# Fitting a nanobody to a bacterial BIG2 domain-containing protein

How does a binder cover a surface where greasy and charged groups lie side by side? This site on a bacterial BIG2 domain-containing protein mixes methionine, valine and threonine with several glutamates, spread over strands and loops. Burying the nonpolar groups is favorable, but any carboxylate taken out of water needs new polar partners.

Target sequence: MRRIRLTALLLLVACDNPMTIPVAMSISISPAELSFTAIGQTASVIATVKDQNGAPMAAMIEWMTTDESVASISSEGPVSSITVTSAGTGTATIVASSHPVAVSAAVTVVQDSGATTTLPSADRG

Starting nanobody: QVQLQESGGGLVQAGGSLRLSCAASGNIDSFAFRGWYRQAPGKEREFVAAISYFGFTLYADSVKGRFTISRDNAKNTVYLQMNSLKPEDTAVYYCASFNKGYWGQGTQVTVSS

Modelled complex:
Amino acid sequence: MRRIRLTALLLLVACDNPMTIPVAMSISISPAELSFTAIGQTASVIATVKDQNGAPMAAMIEWMTTDESVASISSEGPVSSITVTSAGTGTATIVASSHPVAVSAAVTVVQDSGATTTLPSADRG
Amino acid sequence: QVQLQESGGGLVQAGGSLRLSCAASGNIDSFAFRGWYRQAPGKEREFVAAISYFGFTLYADSVKGRFTISRDNAKNTVYLQMNSLKPEDTAVYYCASFNKGYWGQGTQVTVSS
Repeated sequence: MRRIRLTALLLLVACDNPMTIPVAMSISISPAELSFTAIGQTASVIATVKDQNGAPMAAMIEWMTTDESVASISSEGPVSSITVTSAGTGTATIVASSHPVAVSAAVTVVQDSGATTTLPSADRG
Repeated sequence: QVQLQESGGGLVQAGGSLRLSCAASGNIDSFAFRGWYRQAPGKEREFVAAISYFGFTLYADSVKGRFTISRDNAKNTVYLQMNSLKPEDTAVYYCASFNKGYWGQGTQVTVSS
């Protein structure tokens, strides 16, 4: 038997192992809303990039806050997870980008008053 | 220490155009969003536009379609092209390196009606 026929059959059936390069097709952010009730609170925020097959992929993430006086971030990237810290009352938006895709999370910070407004004040008037 | 220097502000009639520039010097992190805030007298600071190192752009709704942000990473400079200017665009415009708290001195933009 000649090996040429077997070699030709292998080339026709299994000659290619195509290289698939992941391409960023979508990005998600979790959580997409952060509600802080005091200054100095923290939360973790994670961005996940998915490729053309819907599979999670490694990606460089660029992070920003639209108002660092309301919500500050621990890193501008390239990490996929950051800590958001409430820095002041108001609203801000956290943006995660892995070109050409981006997503945002909404931040709201209120400062709850102390407990003195509910019960102890009635005694002292 | 990082320094941010704005230029290109001035007085312009409504409907006119200005181009702002922001040059950065010092040890600025190249992997950072750059852009502008603005503040009008008696108002809170407002986000205007930002651009990432890789070129993702973000605009406040009030300026979308009129303002264009760009950057030259080799010159460490960010630009804001402001077209179709309105009197409500009157403010001091501050160049910023978001998250790091670096700010320029500001450049006045005044749009007359």

Every structure and outcome here is a computer prediction, and none has been measured. Residues are numbered sequentially along each chain, not by an antibody scheme. Each mutant is compared with the template, the best design so far.

## Phe33Arg

What happens when an aromatic ring in the binder's CDR1 gives way to a positive charge?

Result: Phe33Arg ranks far lower, and the starting design remains the template. Phe33 lies against target Glu62, Trp63 and Met64, whereas the mutant cannot be placed reliably on the target. Arginine could in principle pair with the glutamate, but it probably makes a poor cover for the nonpolar surface alongside.

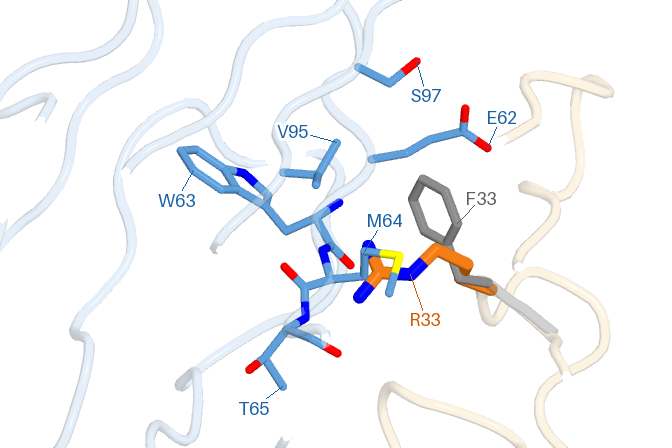
Phe33Arg is laid onto the template's pose, with the old side chain gray, the new one orange and target residues, including Glu62, Trp63 and Met64, blue. Only one of the repeated predictions is pictured each time, with dashes for its possible hydrogen bonds; the text counts only contacts that most of the models share.

## Phe33Met

Can a flexible nonpolar side chain take the same position?

Result: Phe33Met is predicted to diminish binding sharply and is dropped. No trustworthy pose emerges, so its contacts are unknown. Hydrophobicity alone seems insufficient, which suggests that target Glu62, Trp63 and Met64 favor a flat, rigid ring.

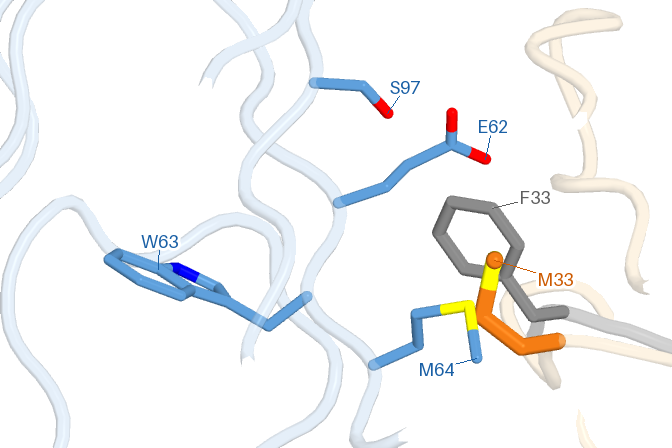
Phe33Met is shown with target Glu62, Trp63, Met64 and Ser97.

## Gly101Glu

How does the binder respond to an acidic side chain in CDR3?

Result: Gly101Glu comes out behind in the prediction, so glycine stays. Gly101 only grazes target Glu68, while the new glutamate rests against it. The added contact brings two negative groups together, and their repulsion may outweigh any gain in packing.

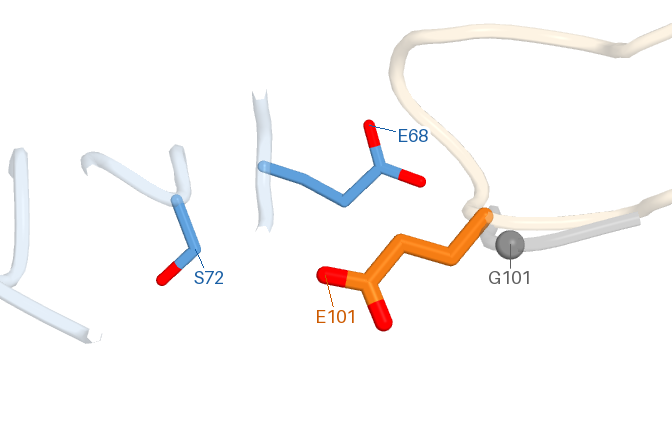
Gly101Glu is shown with target Glu68 and Ser72.

## Leu58Ala

What does shortening a leucine in CDR2 do?

Result: Leu58Ala is expected to hurt and is not kept. Leu58 lightly brushes target Met64 and Val95, and alanine makes no lasting contact. Binder Phe56 gains packing against target Val95, but apparently this does not make up for the lost nonpolar reach.

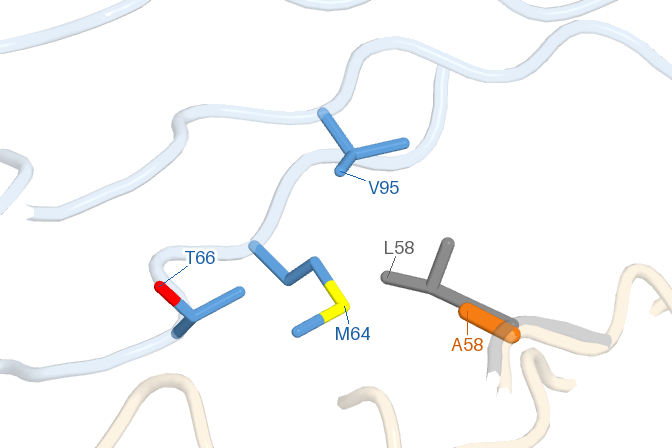
Leu58Ala appears beside target Met64, Thr66 and Val95.

## Tyr53Ile

Can a branched aliphatic residue stand in for this CDR2 tyrosine?

Result: Tyr53Ile ranks lower, leaving the template unchanged. Tyr53 hydrogen-bonds to target Glu62 through its backbone, while isoleucine has no persistent contact with the target. Isoleucine has the same backbone groups, so the effect is probably indirect: branching close to the main chain may alter the loop's shape.

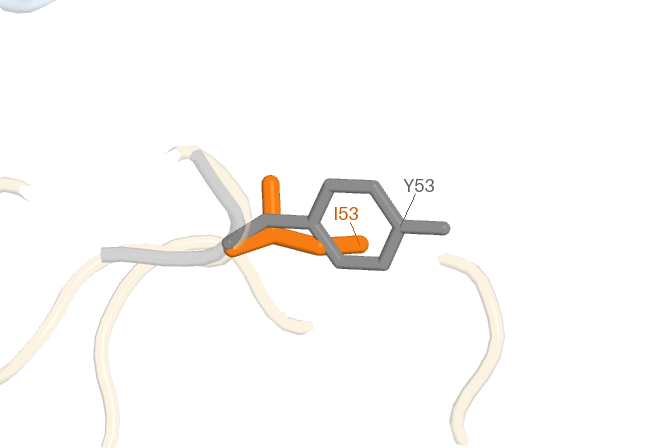
Tyr53Ile is shown with the old binder laid onto the new pose and no target residue near enough to draw.

## Phe56Leu

Does it matter whether position 56 in CDR2 is aromatic?

Result: Phe56Leu ranks about level with the template, which keeps its phenylalanine. Both side chains sit against target Ser97 and Ala102, and in the mutant, binder Tyr37 adds a hydrogen bond to target Glu68. Leucine appears to offer enough nonpolar bulk to cover the small serine and alanine.

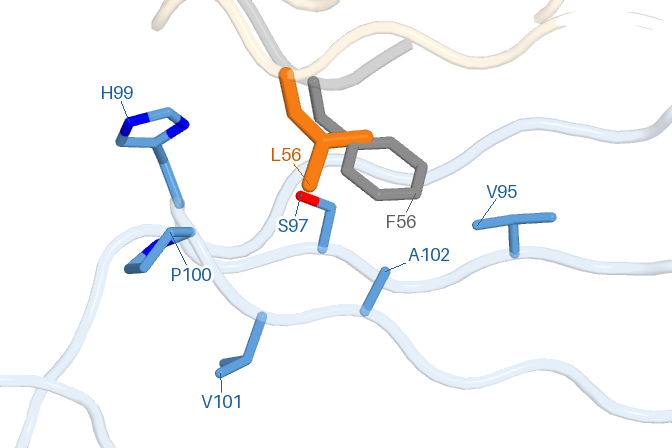
Phe56Leu is shown among target residues including Val95, Ser97, His99 and Ala102.

## Leu58Tyr

What if the CDR2 leucine becomes a larger, aromatic residue?

Result: Leu58Tyr is predicted to boost binding, and this mutant becomes the template. Where leucine only skimmed target Met64 and Val95, tyrosine settles against target Thr66 and Val95. Together with the alanine mutant, this suggests that reach matters here, with a broad ring well suited to the methyl groups of threonine and valine.

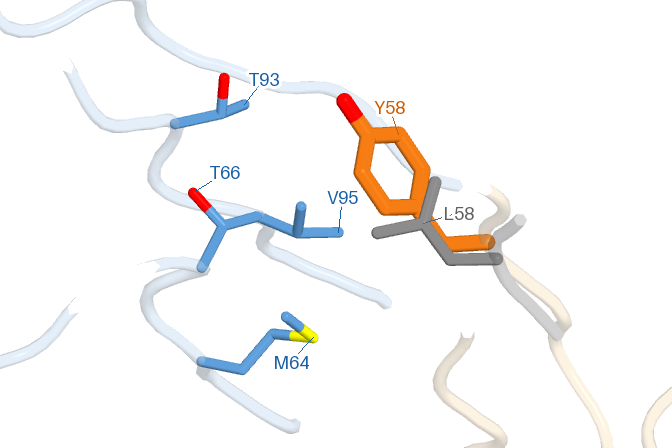
Leu58Tyr is shown with target Met64, Thr66, Thr93 and Val95.

## Gly55Lys

How does a long, basic side chain fare in place of the CDR2 glycine?

Result: The prediction puts Gly55Lys behind, and it is set aside. Gly55 has a glancing contact with target His99, while lysine finds no stable partner, although binder Phe54 gains packing against target Met60. The contacts explain little here, but the loop may need a backbone shape that glycine adopts more easily.

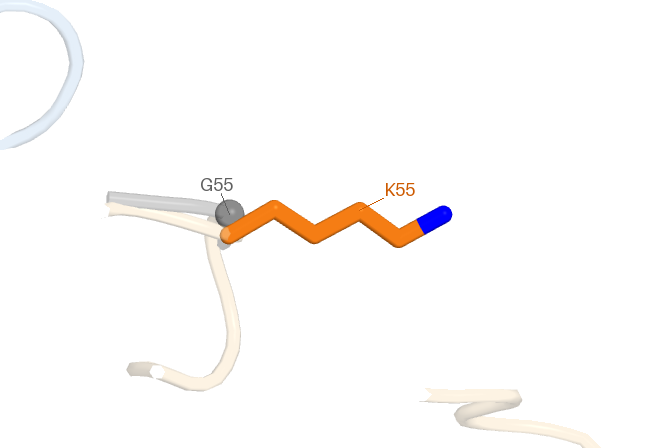
Gly55Lys is shown with no target residue close enough to draw.

## Ala32Gly

What follows from removing a single methyl group in CDR1?

Result: Ala32Gly comes out ahead in the prediction and joins Leu58Tyr in the template. Ala32 has no consistent contact with the target, but the glycine backbone hydrogen-bonds to target Glu62. Neighboring binder Phe31 also comes to rest against that glutamate. Glycine's extra freedom plausibly lets the loop turn a backbone NH toward the carboxylate.

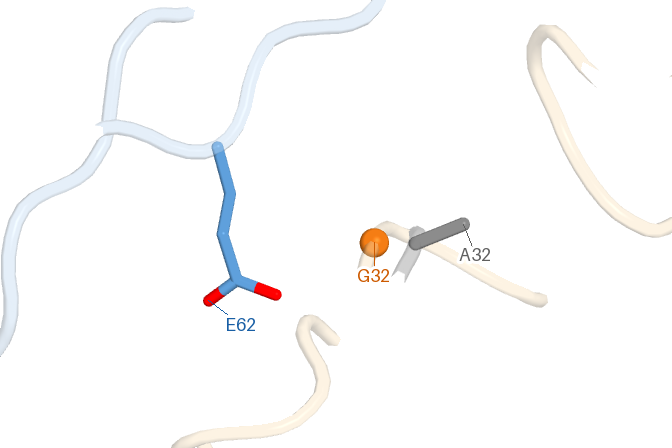
Ala32Gly appears beside target Glu62.

## Ser52His

Can a larger polar residue replace this CDR2 serine?

Result: Ser52His ranks much lower, so serine is retained. Ser52 hydrogen-bonds to target Glu62, and with histidine the complex has no dependable pose. Histidine can also donate a hydrogen bond, but its ring is probably too bulky for the space a hydroxyl occupies.

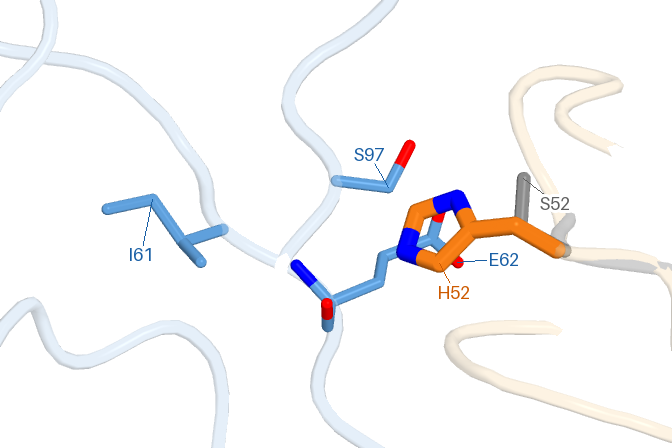
Ser52His is laid onto the template's pose, with target Ile61, Glu62 and Ser97.

## Tyr53Pro

What does a conformationally restricted residue do in CDR2?

Result: Tyr53Pro is expected to hurt badly and is discarded. The template uses the backbone of Tyr53 to bond with target Glu62, whereas the mutant's placement is uncertain. Proline has no amide hydrogen to donate and may also bend the loop. Both mutations at this position point to the importance of its backbone.

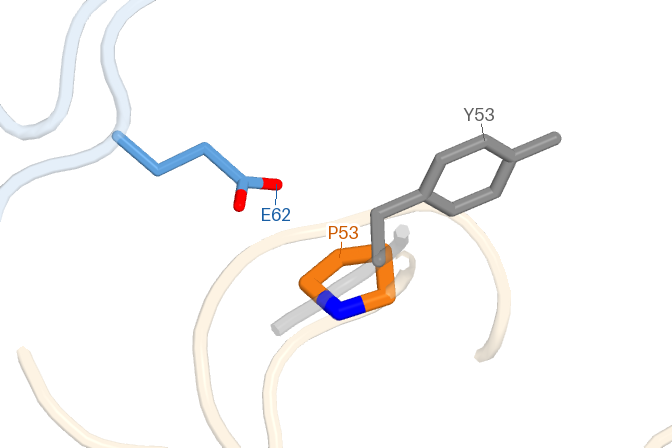
Tyr53Pro is shown with target Glu62.

## Phe54Lys

How does lysine compare with the phenylalanine next along CDR2?

Result: Phe54Lys falls far behind in the prediction and is not carried forward. In the template, Phe54 presses against target Glu62 and His99 and hydrogen-bonds to both through its backbone. Lysine keeps only the packing against His99 and forms no salt bridge with Glu62. The ring likely both covers the surface and holds the backbone in position.

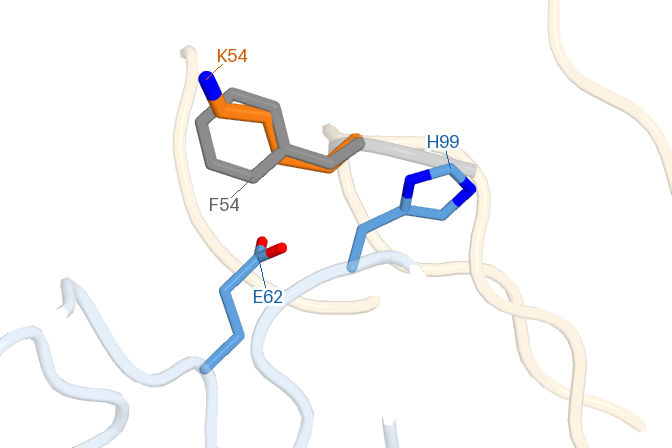
Phe54Lys appears with target Glu62 and His99.

## Ser52Lys

What about a positive charge at position 52 in CDR2?

Result: Predicted binding diminishes greatly with Ser52Lys, and the template stands. The serine's hydrogen bond to target Glu62 gives way to a complex with no reliable arrangement. As with histidine, size is the likely problem, since an opposite charge offers little if the side chain cannot fit.

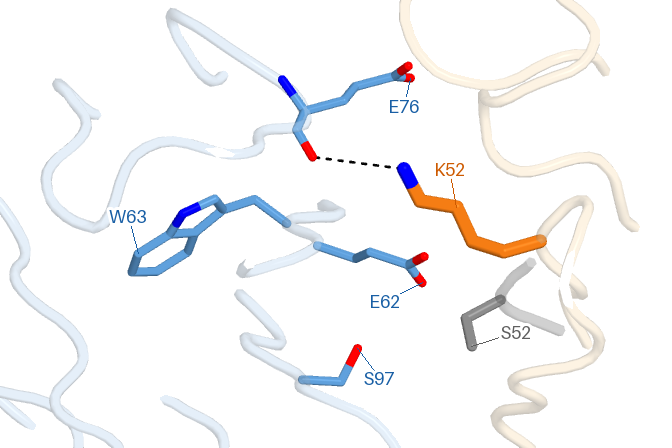
Ser52Lys is shown with target Glu62, Trp63, Glu76 and Ser97.

## Phe98Ile

What happens when a CDR3 ring becomes a compact, branched side chain?

Result: Phe98Ile ranks higher and enters the template alongside Ala32Gly/Leu58Tyr. Isoleucine lies against target Met64, as phenylalanine did. The new contacts arise elsewhere: binder Tyr58 now meets Met64 too, and binder Asn99 hydrogen-bonds to the backbone of target Thr65. The smaller side chain may let the surrounding surfaces fit more closely.

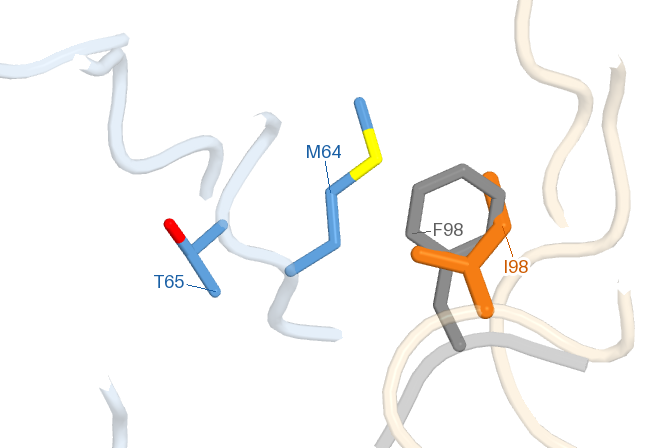
Phe98Ile is shown with target Met64 and Thr65.

## Phe33Ser

Can a small polar residue serve at position 33 in CDR1?

Result: Phe33Ser ranks far below the template and is dropped. The ring's packing against target Glu62, Trp63 and Met64 dwindles to faint contacts with target Trp63, Met64 and Glu76. Binder Gly32 and Phe54 lose their backbone hydrogen bonds to target Glu62 and His99 respectively, and binder Phe31 leaves target Met60.

In return, binder Phe54 gains a backbone bond to target Glu62, while binder Asn99 gains one to target Glu68 and rests against target Ile73. Such widespread rearrangement, together with the arginine and methionine mutants, suggests that the ring helps seat the whole interface.

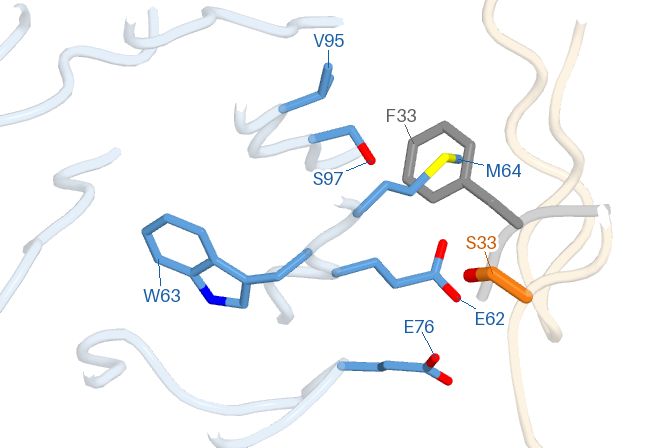
Phe33Ser appears among target residues including Glu62, Trp63, Met64 and Glu76.

## Tyr58Leu

What does restoring the original CDR2 leucine do, now that CDR1 and CDR3 have changed?

Result: Tyr58Leu is predicted to diminish binding substantially, so tyrosine stays. Tyr58 spans target Met64, Thr66, Thr93 and Val95, whereas leucine only just reaches Met64, Thr66 and Val95. Binder Phe54 also loses its backbone hydrogen bond to target His99. The loss exceeds the earlier gain from tyrosine, which may mean that the intervening mutations increase reliance on this ring.

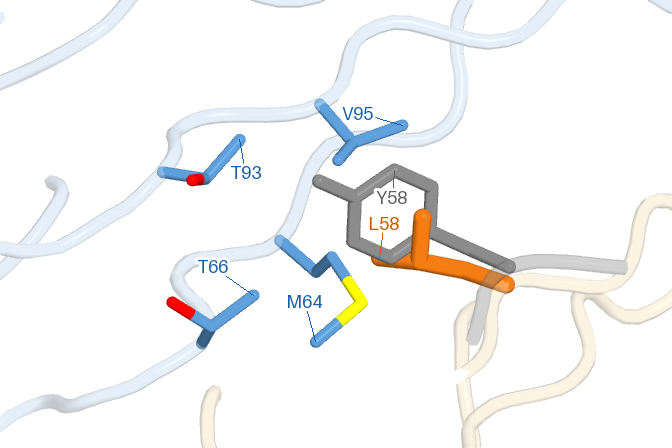
Tyr58Leu is shown with target Met64, Thr66, Thr93 and Val95.

## Ala32Gly/Leu58Tyr/Phe98Ile

The best design overall carries Ala32Gly/Leu58Tyr/Phe98Ile. It ranks far higher than the starting nanobody, and its interface is predicted with confidence.

Final sequence: QVQLQESGGGLVQAGGSLRLSCAASGNIDSFGFRGWYRQAPGKEREFVAAISYFGFTYYADSVKGRFTISRDNAKNTVYLQMNSLKPEDTAVYYCASINKGYWGQGTQVTVSS

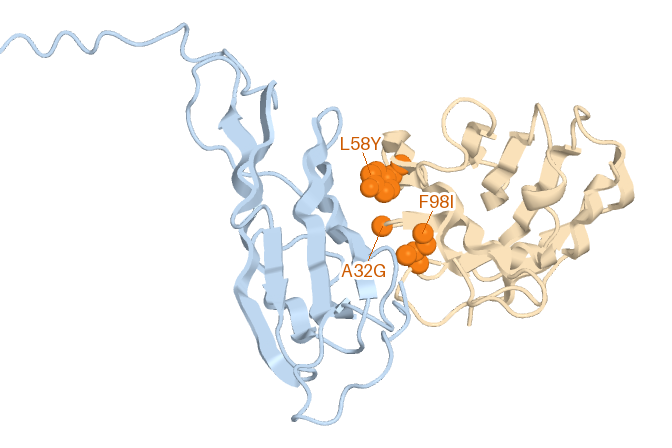
The whole final complex shows the target in pale blue and the binder in pale orange, with Ala32Gly/Leu58Tyr/Phe98Ile marked as orange spheres.

## What this target wants from a binder

The predictions favor neutral hydrogen-bond donors around target Glu62, supplied by the binder's small Ser52 side chain and the backbones of Gly32 and Tyr53. They also favor phenylalanine at binder positions 33 and 54, where both rings lie against that glutamate.

Around target Met64, they favor a fitted hydrophobic cover from binder Phe33, Phe47, Ala50, Tyr58 and Ile98. The preferred size depends on the position: a broad tyrosine at 58, extending to target Thr66, Thr93 and Val95, but a compact isoleucine at 98. Binder position 56 accepts either phenylalanine or leucine.

On the binder, the predictions argue against removing the rings at 33, 54 or 58, enlarging Ser52, placing isoleucine or proline at 53, and putting an acid at 101 beside target Glu68. Although the site is acidic, the positive charges tried at binder positions 33, 52, 54 and 55 all rank lower, so shape and hydrogen-bond geometry appear to be better guides than opposite charge alone.